Nanobody variants against the head-to-tail stopper

A helix glutamate, set beside a strip of exposed hydrophobic side chains, was the most distinctive residue of this site on the head-to-tail stopper.

Target sequence: MSDQLTVVIYHNRSRDNFRGYQDDHRLVRVFDYQTKLRSPEAICEHAFMVFNAPEETLEIDDFLLAVGYRERELRSLSVGDVVVIGETAWACDRIGWKHVRLTAEQVTP

Starting nanobody: QLQLVESGGGLVQAGGSMRLSCAASGSISNKVMGWHRQAPGKQRELVAAIGPKTSKYDDSVKGRFTISRDNTKNTVYLQMNSLKVEDTAVYYCARPPLVNSERTWYWGQGTQVTVSS

Folding the sequences together gives this model.
Amino acid sequence: MSDQLTVVIYHNRSRDNFRGYQDDHRLVRVFDYQTKLRSPEAICEHAFMVFNAPEETLEIDDFLLAVGYRERELRSLSVGDVVVIGETAWACDRIGWKHVRLTAEQVTP
Amino acid sequence: QLQLVESGGGLVQAGGSMRLSCAASGSISNKVMGWHRQAPGKQRELVAAIGPKTSKYDDSVKGRFTISRDNTKNTVYLQMNSLKVEDTAVYYCARPPLVNSERTWYWGQGTQVTVSS
Repeated sequence: MSDQLTVVIYHNRSRDNFRGYQDDHRLVRVFDYQTKLRSPEAICEHAFMVFNAPEETLEIDDFLLAVGYRERELRSLSVGDVVVIGETAWACDRIGWKHVRLTAEQVTP
Repeated sequence: QLQLVESGGGLVQAGGSMRLSCAASGSISNKVMGWHRQAPGKQRELVAAIGPKTSKYDDSVKGRFTISRDNTKNTVYLQMNSLKVEDTAVYYCARPPLVNSERTWYWGQGTQVTVSS
């Protein structure tokens, strides 16, 4: 099990999350998994694809992630949500991803 | 504490068929389940997965293997047809981890499948 990174998905639970991530938004940790991808951009783009695509269109490893995510009745990964890769956090923006810093006050366990 | 017990493995000639069963100690209705296999000296690999509505297969078994479940018996099956020598492995039934309550895979003990030429 060399070189895999832990990816953690946070859902944005603030009412205005559709306008994009704000540093006072409330986040809930909803899912985590391992990836062999290395770059934050590749990891974030892959997460968005897997947690939005129809599950039947995915190859088997991505299918397993997608159905595991949906089994927990989670909504699709969306603008305002946050992907944490190791020690760094990336908010889903309307175009691309924004590096952000999370505070303990924002996160519900 | 889900327990999984595989059965149905054994020796089969190439081209033959075999059905594996995985009895679960609790409900598996609408739950994600998978079959993995591990050949000697190789890493364990996912070969088939079943979700609430769909199933998926690794390319190496697509068209030959079928995963299914019987919710009344809490049992997952792997129907293996047109078996090849390279399908020889220990086959494991698996339940992937759940968020917030379970962070560990549940694995069965495995059942050996040996395909002879």

All structures, and every gain, loss or retention of binding, were computed rather than measured. Numbering ran sequentially along each chain, without an antibody scheme.

The glutamate, target Glu71, met binder Val32 and Arg95, while target Ile60 and Phe63 lay against CDR2. Each mutant was built on the template, the best design up to that point, and compared with it.

1. N30D and R95N replaced binder Asn30, which grazed target Glu71, and Arg95, which formed a salt bridge with it. If both substitutions were made, binding would probably be compromised. No reliable pose emerged, and the template stayed. Loss of the salt bridge was a plausible cause, though neither change was tested alone.

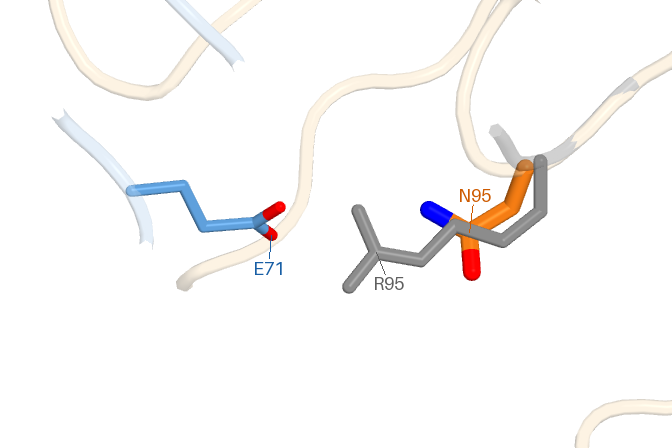
R95N and target Glu71, with the mutant laid onto the template's pose (old side chain gray, new one orange, target residues blue). These views use one predicted model apiece and draw its polar contacts as dashes; the description keeps to bonds found in a majority of the models.

2. N100S shortened a CDR3 asparagine that only brushed target Arg29. In summary, the change was predicted to be neutral, and it was not kept. The serine just reached target Asp32, so in this template neither side chain seemed close enough to matter.

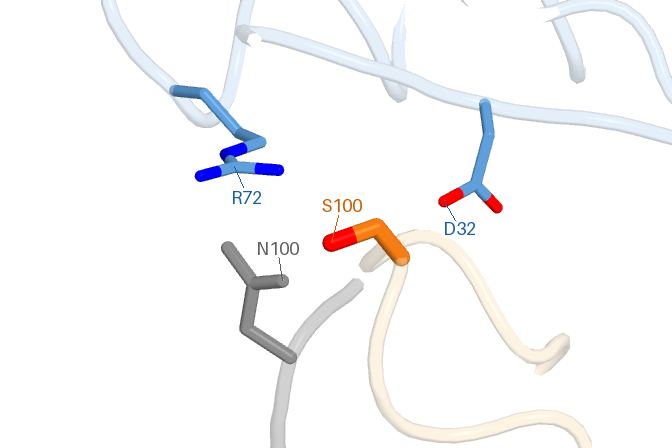
N100S with target Asp32 and Arg72, the old binder laid onto the new pose.

3. T54S removed a methyl group from a CDR2 threonine that hydrogen-bonded to target Glu55 and rested against Phe63. The bottom line was improved predicted binding, and the mutant became the template. Serine retained the hydroxyl and both interactions, so the contacts did not explain the gain.

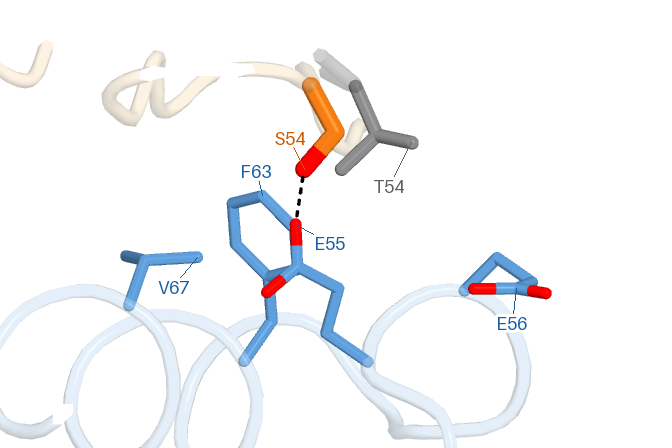
T54S with target Glu55, Glu56, Phe63 and Val67.

4. P96I replaced a CDR3 proline that lay against target Leu64. The computed consequence was greatly weakened binding, and the mutant was dropped. It could not be placed with confidence. Isoleucine is also hydrophobic, so the proline ring may have mattered for its compactness or for shaping the loop.

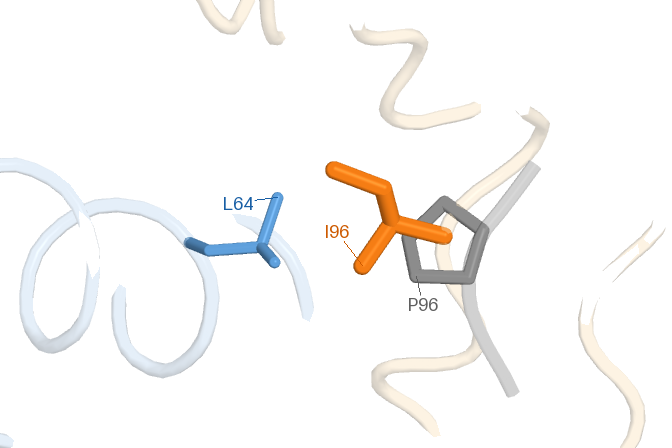
P96I and target Leu64, with the mutant laid onto the template's pose.

5. V32H changed a CDR1 valine that touched target Leu64, Val67 and Glu71, its backbone hydrogen-bonding to the last. Grafting it onto the template severely loosened the modelled grip, and it was discarded. No dependable pose remained. A larger, polar ring probably fitted poorly against this mostly nonpolar patch.

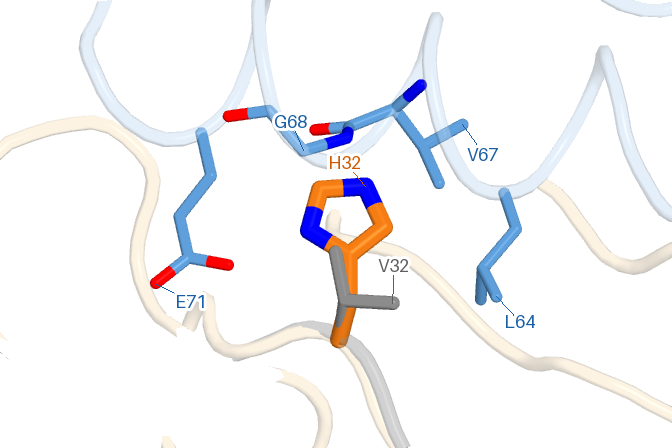
V32H with target Leu64, Val67, Gly68 and Glu71, the mutant laid onto the template's pose.

6. N30F and Y57W replaced binder Asn30 in CDR1 and Tyr57 in CDR2, which skimmed target Glu71 and Ile60, respectively. If this pair were introduced, binding would probably be much improved, and both entered the template. The new rings remained peripheral, but binder Asp58 now settled against target Ile60. The effect may have been indirect, through loop shape, and could not be assigned to either substitution.

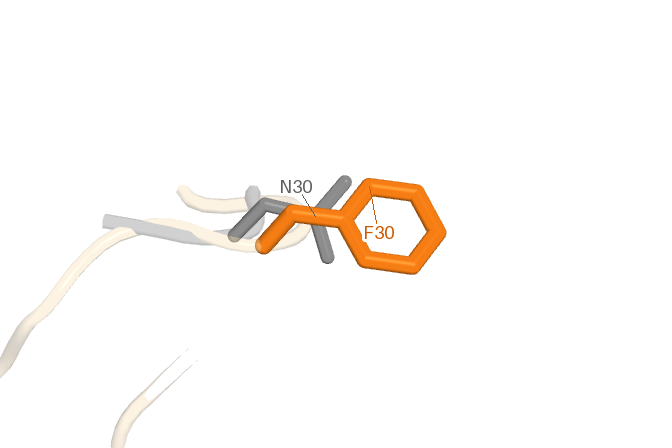
N30F, with no target residue near enough to draw.

7. N100S was tried on this newer template, where binder Asn100 lay against target Asp32 and formed a backbone hydrogen bond to it. The summary was a predicted improvement, and the serine was carried forward. It kept the backbone bond and added a side-chain hydrogen bond to Asp32, although binder Leu46 and Pro96 lost touch with target Leu64. Unlike in mutant 2, the loop was apparently positioned for the hydroxyl to reach the carboxylate.

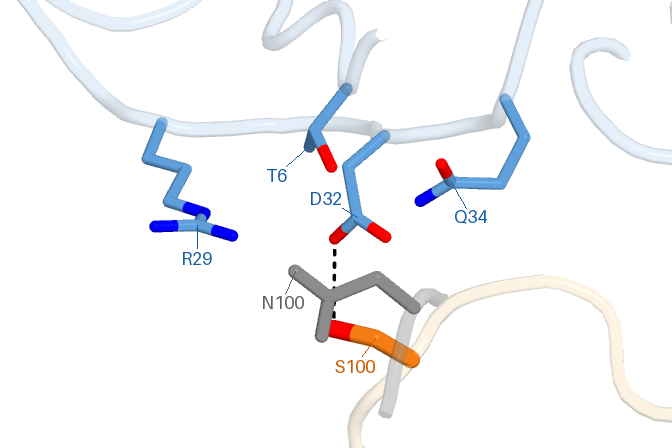
N100S with target Thr6, Arg29, Asp32 and Gln34.

8. D58G removed a CDR2 side chain that leaned on target Ile60. The bottom line was that predicted binding was unaffected, and the template stood. Glycine scarcely reached Ile60, while binder Leu46 regained target Leu64, perhaps offsetting the loss.

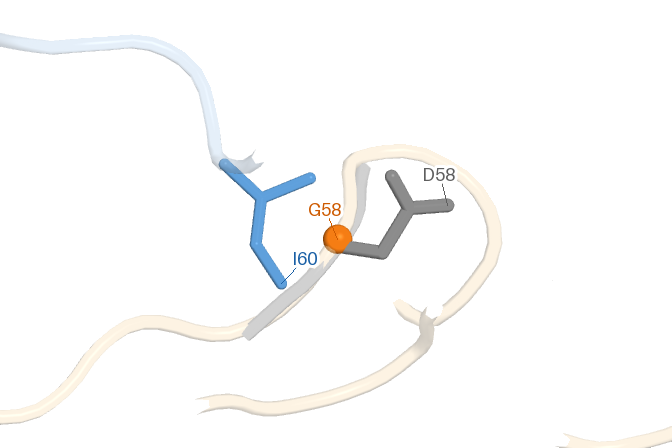
D58G with target Ile60.

9. F30L exchanged the CDR1 phenylalanine, in marginal contact with target Glu71, for a smaller hydrophobic residue. The expected consequence was preserved binding, and binder Phe30 stayed. Leucine was equally marginal, suggesting that an aromatic ring was not required here.

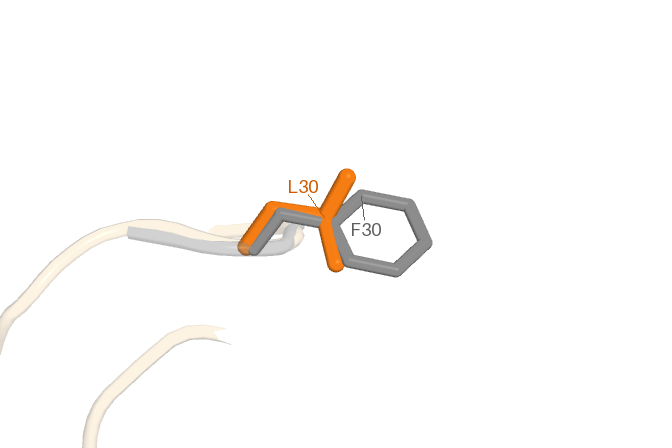
F30L, with no target residue within drawing range.

10. P52G replaced a CDR2 proline that sat against target Glu71. Grafted onto the template, it left the predicted grip essentially unchanged and was not adopted. Glycine made no lasting contact, and binder Leu98 lost target Gly68. However, binder Val99 reached target Asp32, while binder Ser100 paired backbone to backbone with Asp32 and touched target Tyr33. These CDR3 gains may have balanced the losses.

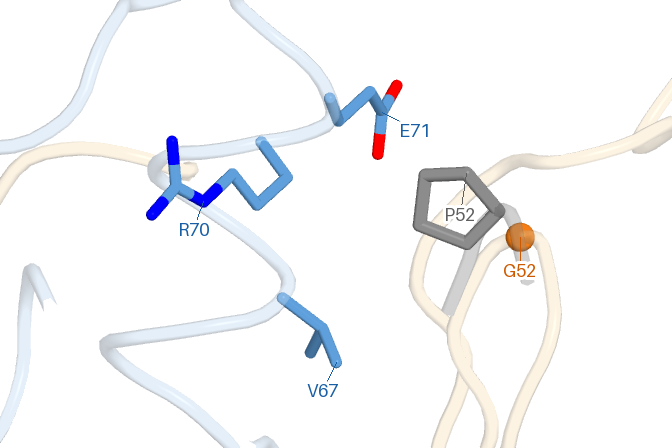
P52G with target Val67, Arg70 and Glu71.

11. A49K and V99W enlarged two binder residues: Ala49 in CDR2, against target Ile60 and Phe63, and Val99 in CDR3, against target Phe31 and Arg72. If both were made, binding would probably be badly compromised, so neither was kept. No trustworthy pose was found. A charge on the hydrophobic patch or an oversized ring could each have been responsible.

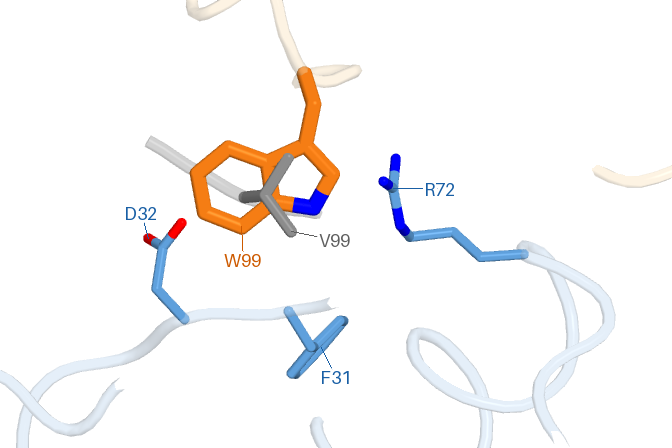
V99W with target Phe31, Asp32 and Arg72, the mutant laid onto the template's pose.

12. F30W enlarged the CDR1 ring that grazed target Glu71. In summary, it was computed to be a neutral change, and the template was retained. Tryptophan made the same glancing contact, consistent with an edge position that accepted hydrophobic residues of several sizes.

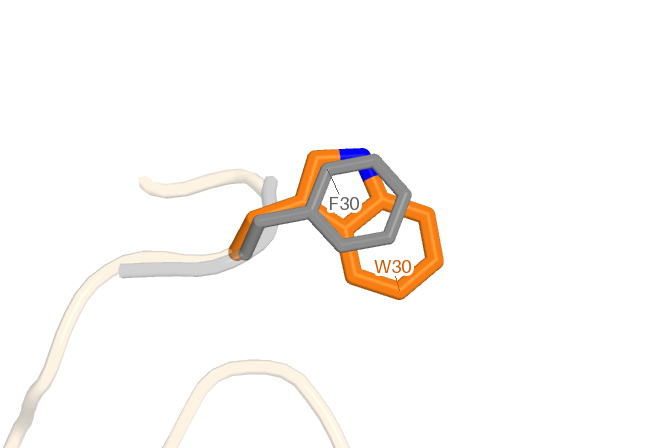
F30W, with no target residue close enough to show.

13. L98D and S100V altered CDR3, where binder Leu98 nestled against target Gly68, Glu71 and Arg72, and binder Ser100 hydrogen-bonded to target Asp32. The bottom line was poorer predicted binding, and both were set aside. The aspartate brought a like charge close to Glu71, and the valine traded the hydrogen bonds for packing against target Arg29, Val30 and Phe31. Binder Val99 lost Phe31, while binder Leu46 gained target Leu64. Repulsion and lost hydrogen bonds were both plausible causes.

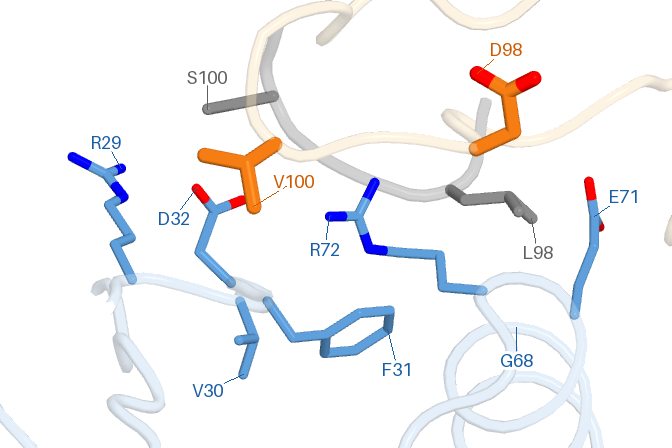
L98D and S100V with target Arg29, Val30, Phe31, Asp32, Gly68, Glu71 and Arg72.

14. A49N changed only the CDR2 alanine tucked against target Ile60 and Phe63. The predicted consequence was sharply weakened binding, and the alanine stayed. The mutant had no reliable pose. This nonpolar spot probably lacked room for a larger, polar side chain, which would also fit the lysine in mutant 11.

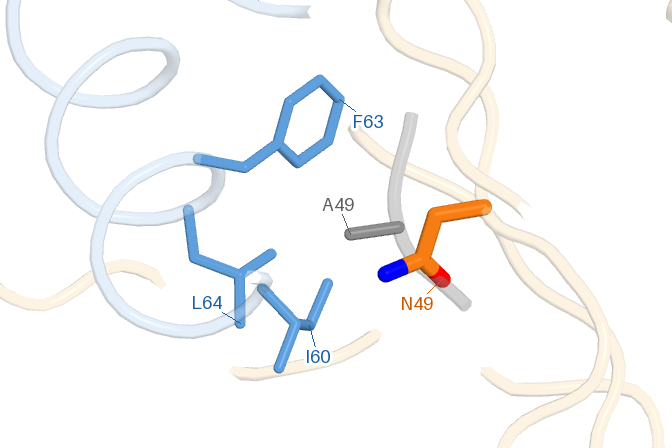
A49N with target Ile60, Phe63 and Leu64.

15. V32T and R95S replaced binder Val32, which touched target Val67 and Glu71 and bonded to the latter through its backbone, and binder Arg95, the salt-bridge partner of Glu71. Grafting them onto the template greatly loosened its computed grip, and they were rejected. No pose could be assigned confidently. Both mutants lacking Arg95 fared poorly, pointing to the salt bridge, but the new hydroxyl at binder position 32 could also have contributed.

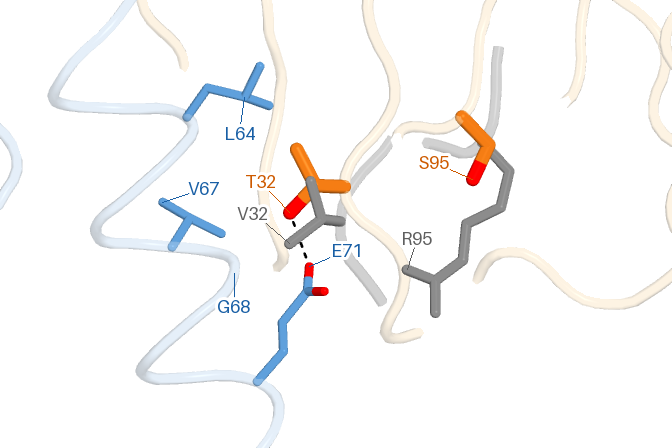
V32T and R95S with target Leu64, Val67, Gly68 and Glu71.

16. K56S shortened a CDR2 lysine that lay along target Ile60 and Phe63 and hydrogen-bonded to the backbone of target Glu56 and Leu58. If it were made, binding would probably be severely compromised, so the lysine remained. No convincing pose emerged. Serine presumably lacked both the long carbon chain for packing and the reach to those backbone carbonyls.

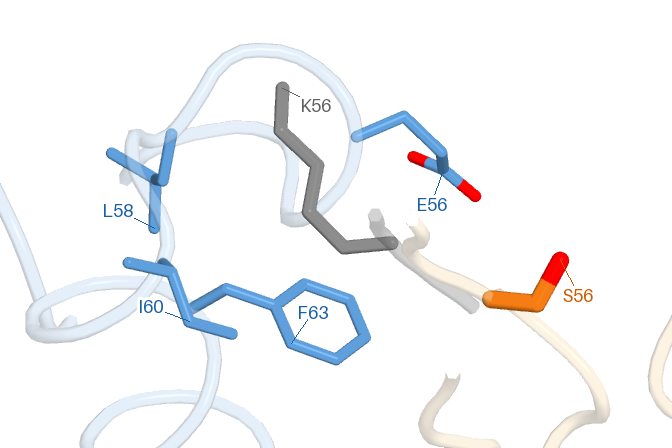
K56S with target Glu56, Leu58, Ile60 and Phe63.

17. K31R swapped a CDR1 lysine resting on target Glu71 for another positive residue. The summary was a large predicted setback, and the template held. With no dependable pose, the contacts offered no explanation, though the broader guanidinium group may have fitted poorly.

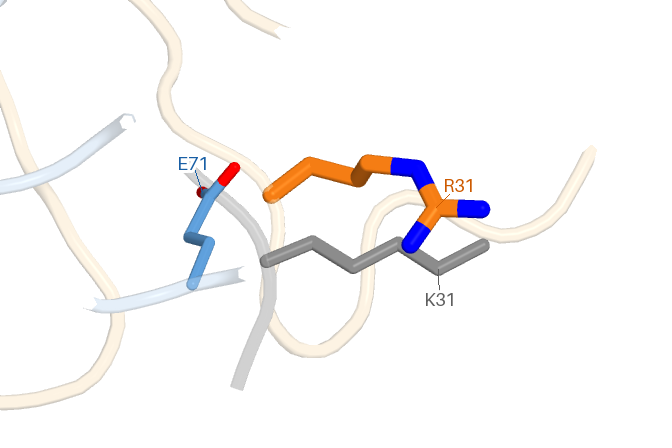
K31R with target Glu71.

18. S54D replaced the CDR2 serine that hydrogen-bonded to target Glu55 and touched Phe63. The bottom line was far poorer predicted binding, and the serine was kept. The pose shifted: the aspartate lay against target Glu59, a like charge, and Ile60, with a hydrogen bond to the latter's backbone. Binder Pro52, Asp58 and Asp59 parted from target Glu71, Ile60 and Glu59, respectively. This acidic region had accepted threonine and serine but probably repelled a carboxylate.

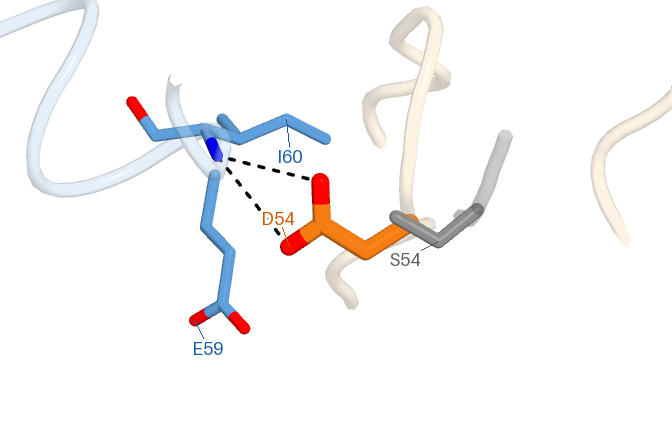
S54D with target Glu59 and Ile60, the old binder laid onto the new pose.

The best design was mutant 7, which carried N30F, T54S, Y57W and N100S. It was predicted to bind far better than the start, with a confidently modelled interface.

Final nanobody: QLQLVESGGGLVQAGGSMRLSCAASGSISFKVMGWHRQAPGKQRELVAAIGPKSSKWDDSVKGRFTISRDNTKNTVYLQMNSLKVEDTAVYYCARPPLVSSERTWYWGQGTQVTVSS

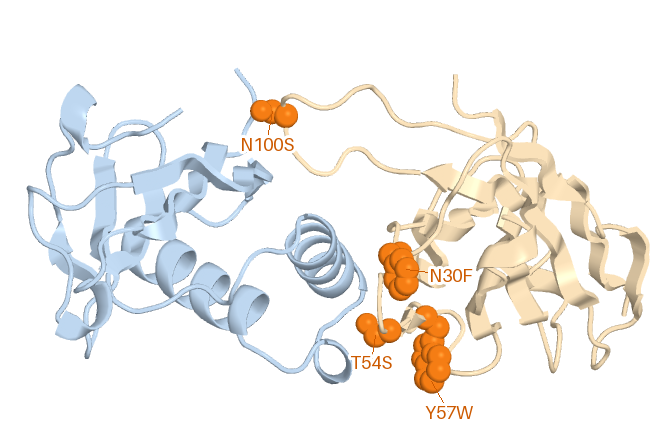
The whole final complex, with the target pale blue, the binder pale orange and side chains that differ from the start as orange spheres.

Overall, the predictions favored close-fitting side chains on the target's hydrophobic strip of Ile60, Phe63 and Val67. In the binder, these were a small Ala49, a nonpolar Val32 and a long Lys56 that also reached the target backbone. Around target Glu71, they favored keeping binder Lys31, along with the salt-bridging Arg95 and hydrophobic Leu98, although those two were changed only in pairs. Binder Pro96 was preferred to isoleucine, possibly for loop shape.

Small hydroxyl side chains suited binder positions 54 and 100, facing target Glu55 and Asp32, the latter only once the loop lay close. Binder Val99 covered target Phe31 and Arg72, and binder Glu102, never varied, formed a salt bridge with Arg72. Binder Phe30 and Trp57 were favored together, while position 30 also accepted leucine or tryptophan, and positions 52 and 58 each tolerated glycine. The predictions argued against larger polar residues at binder positions 32 and 49, against new acidic residues near the target's glutamates, and against assuming that arginine could stand in for lysine.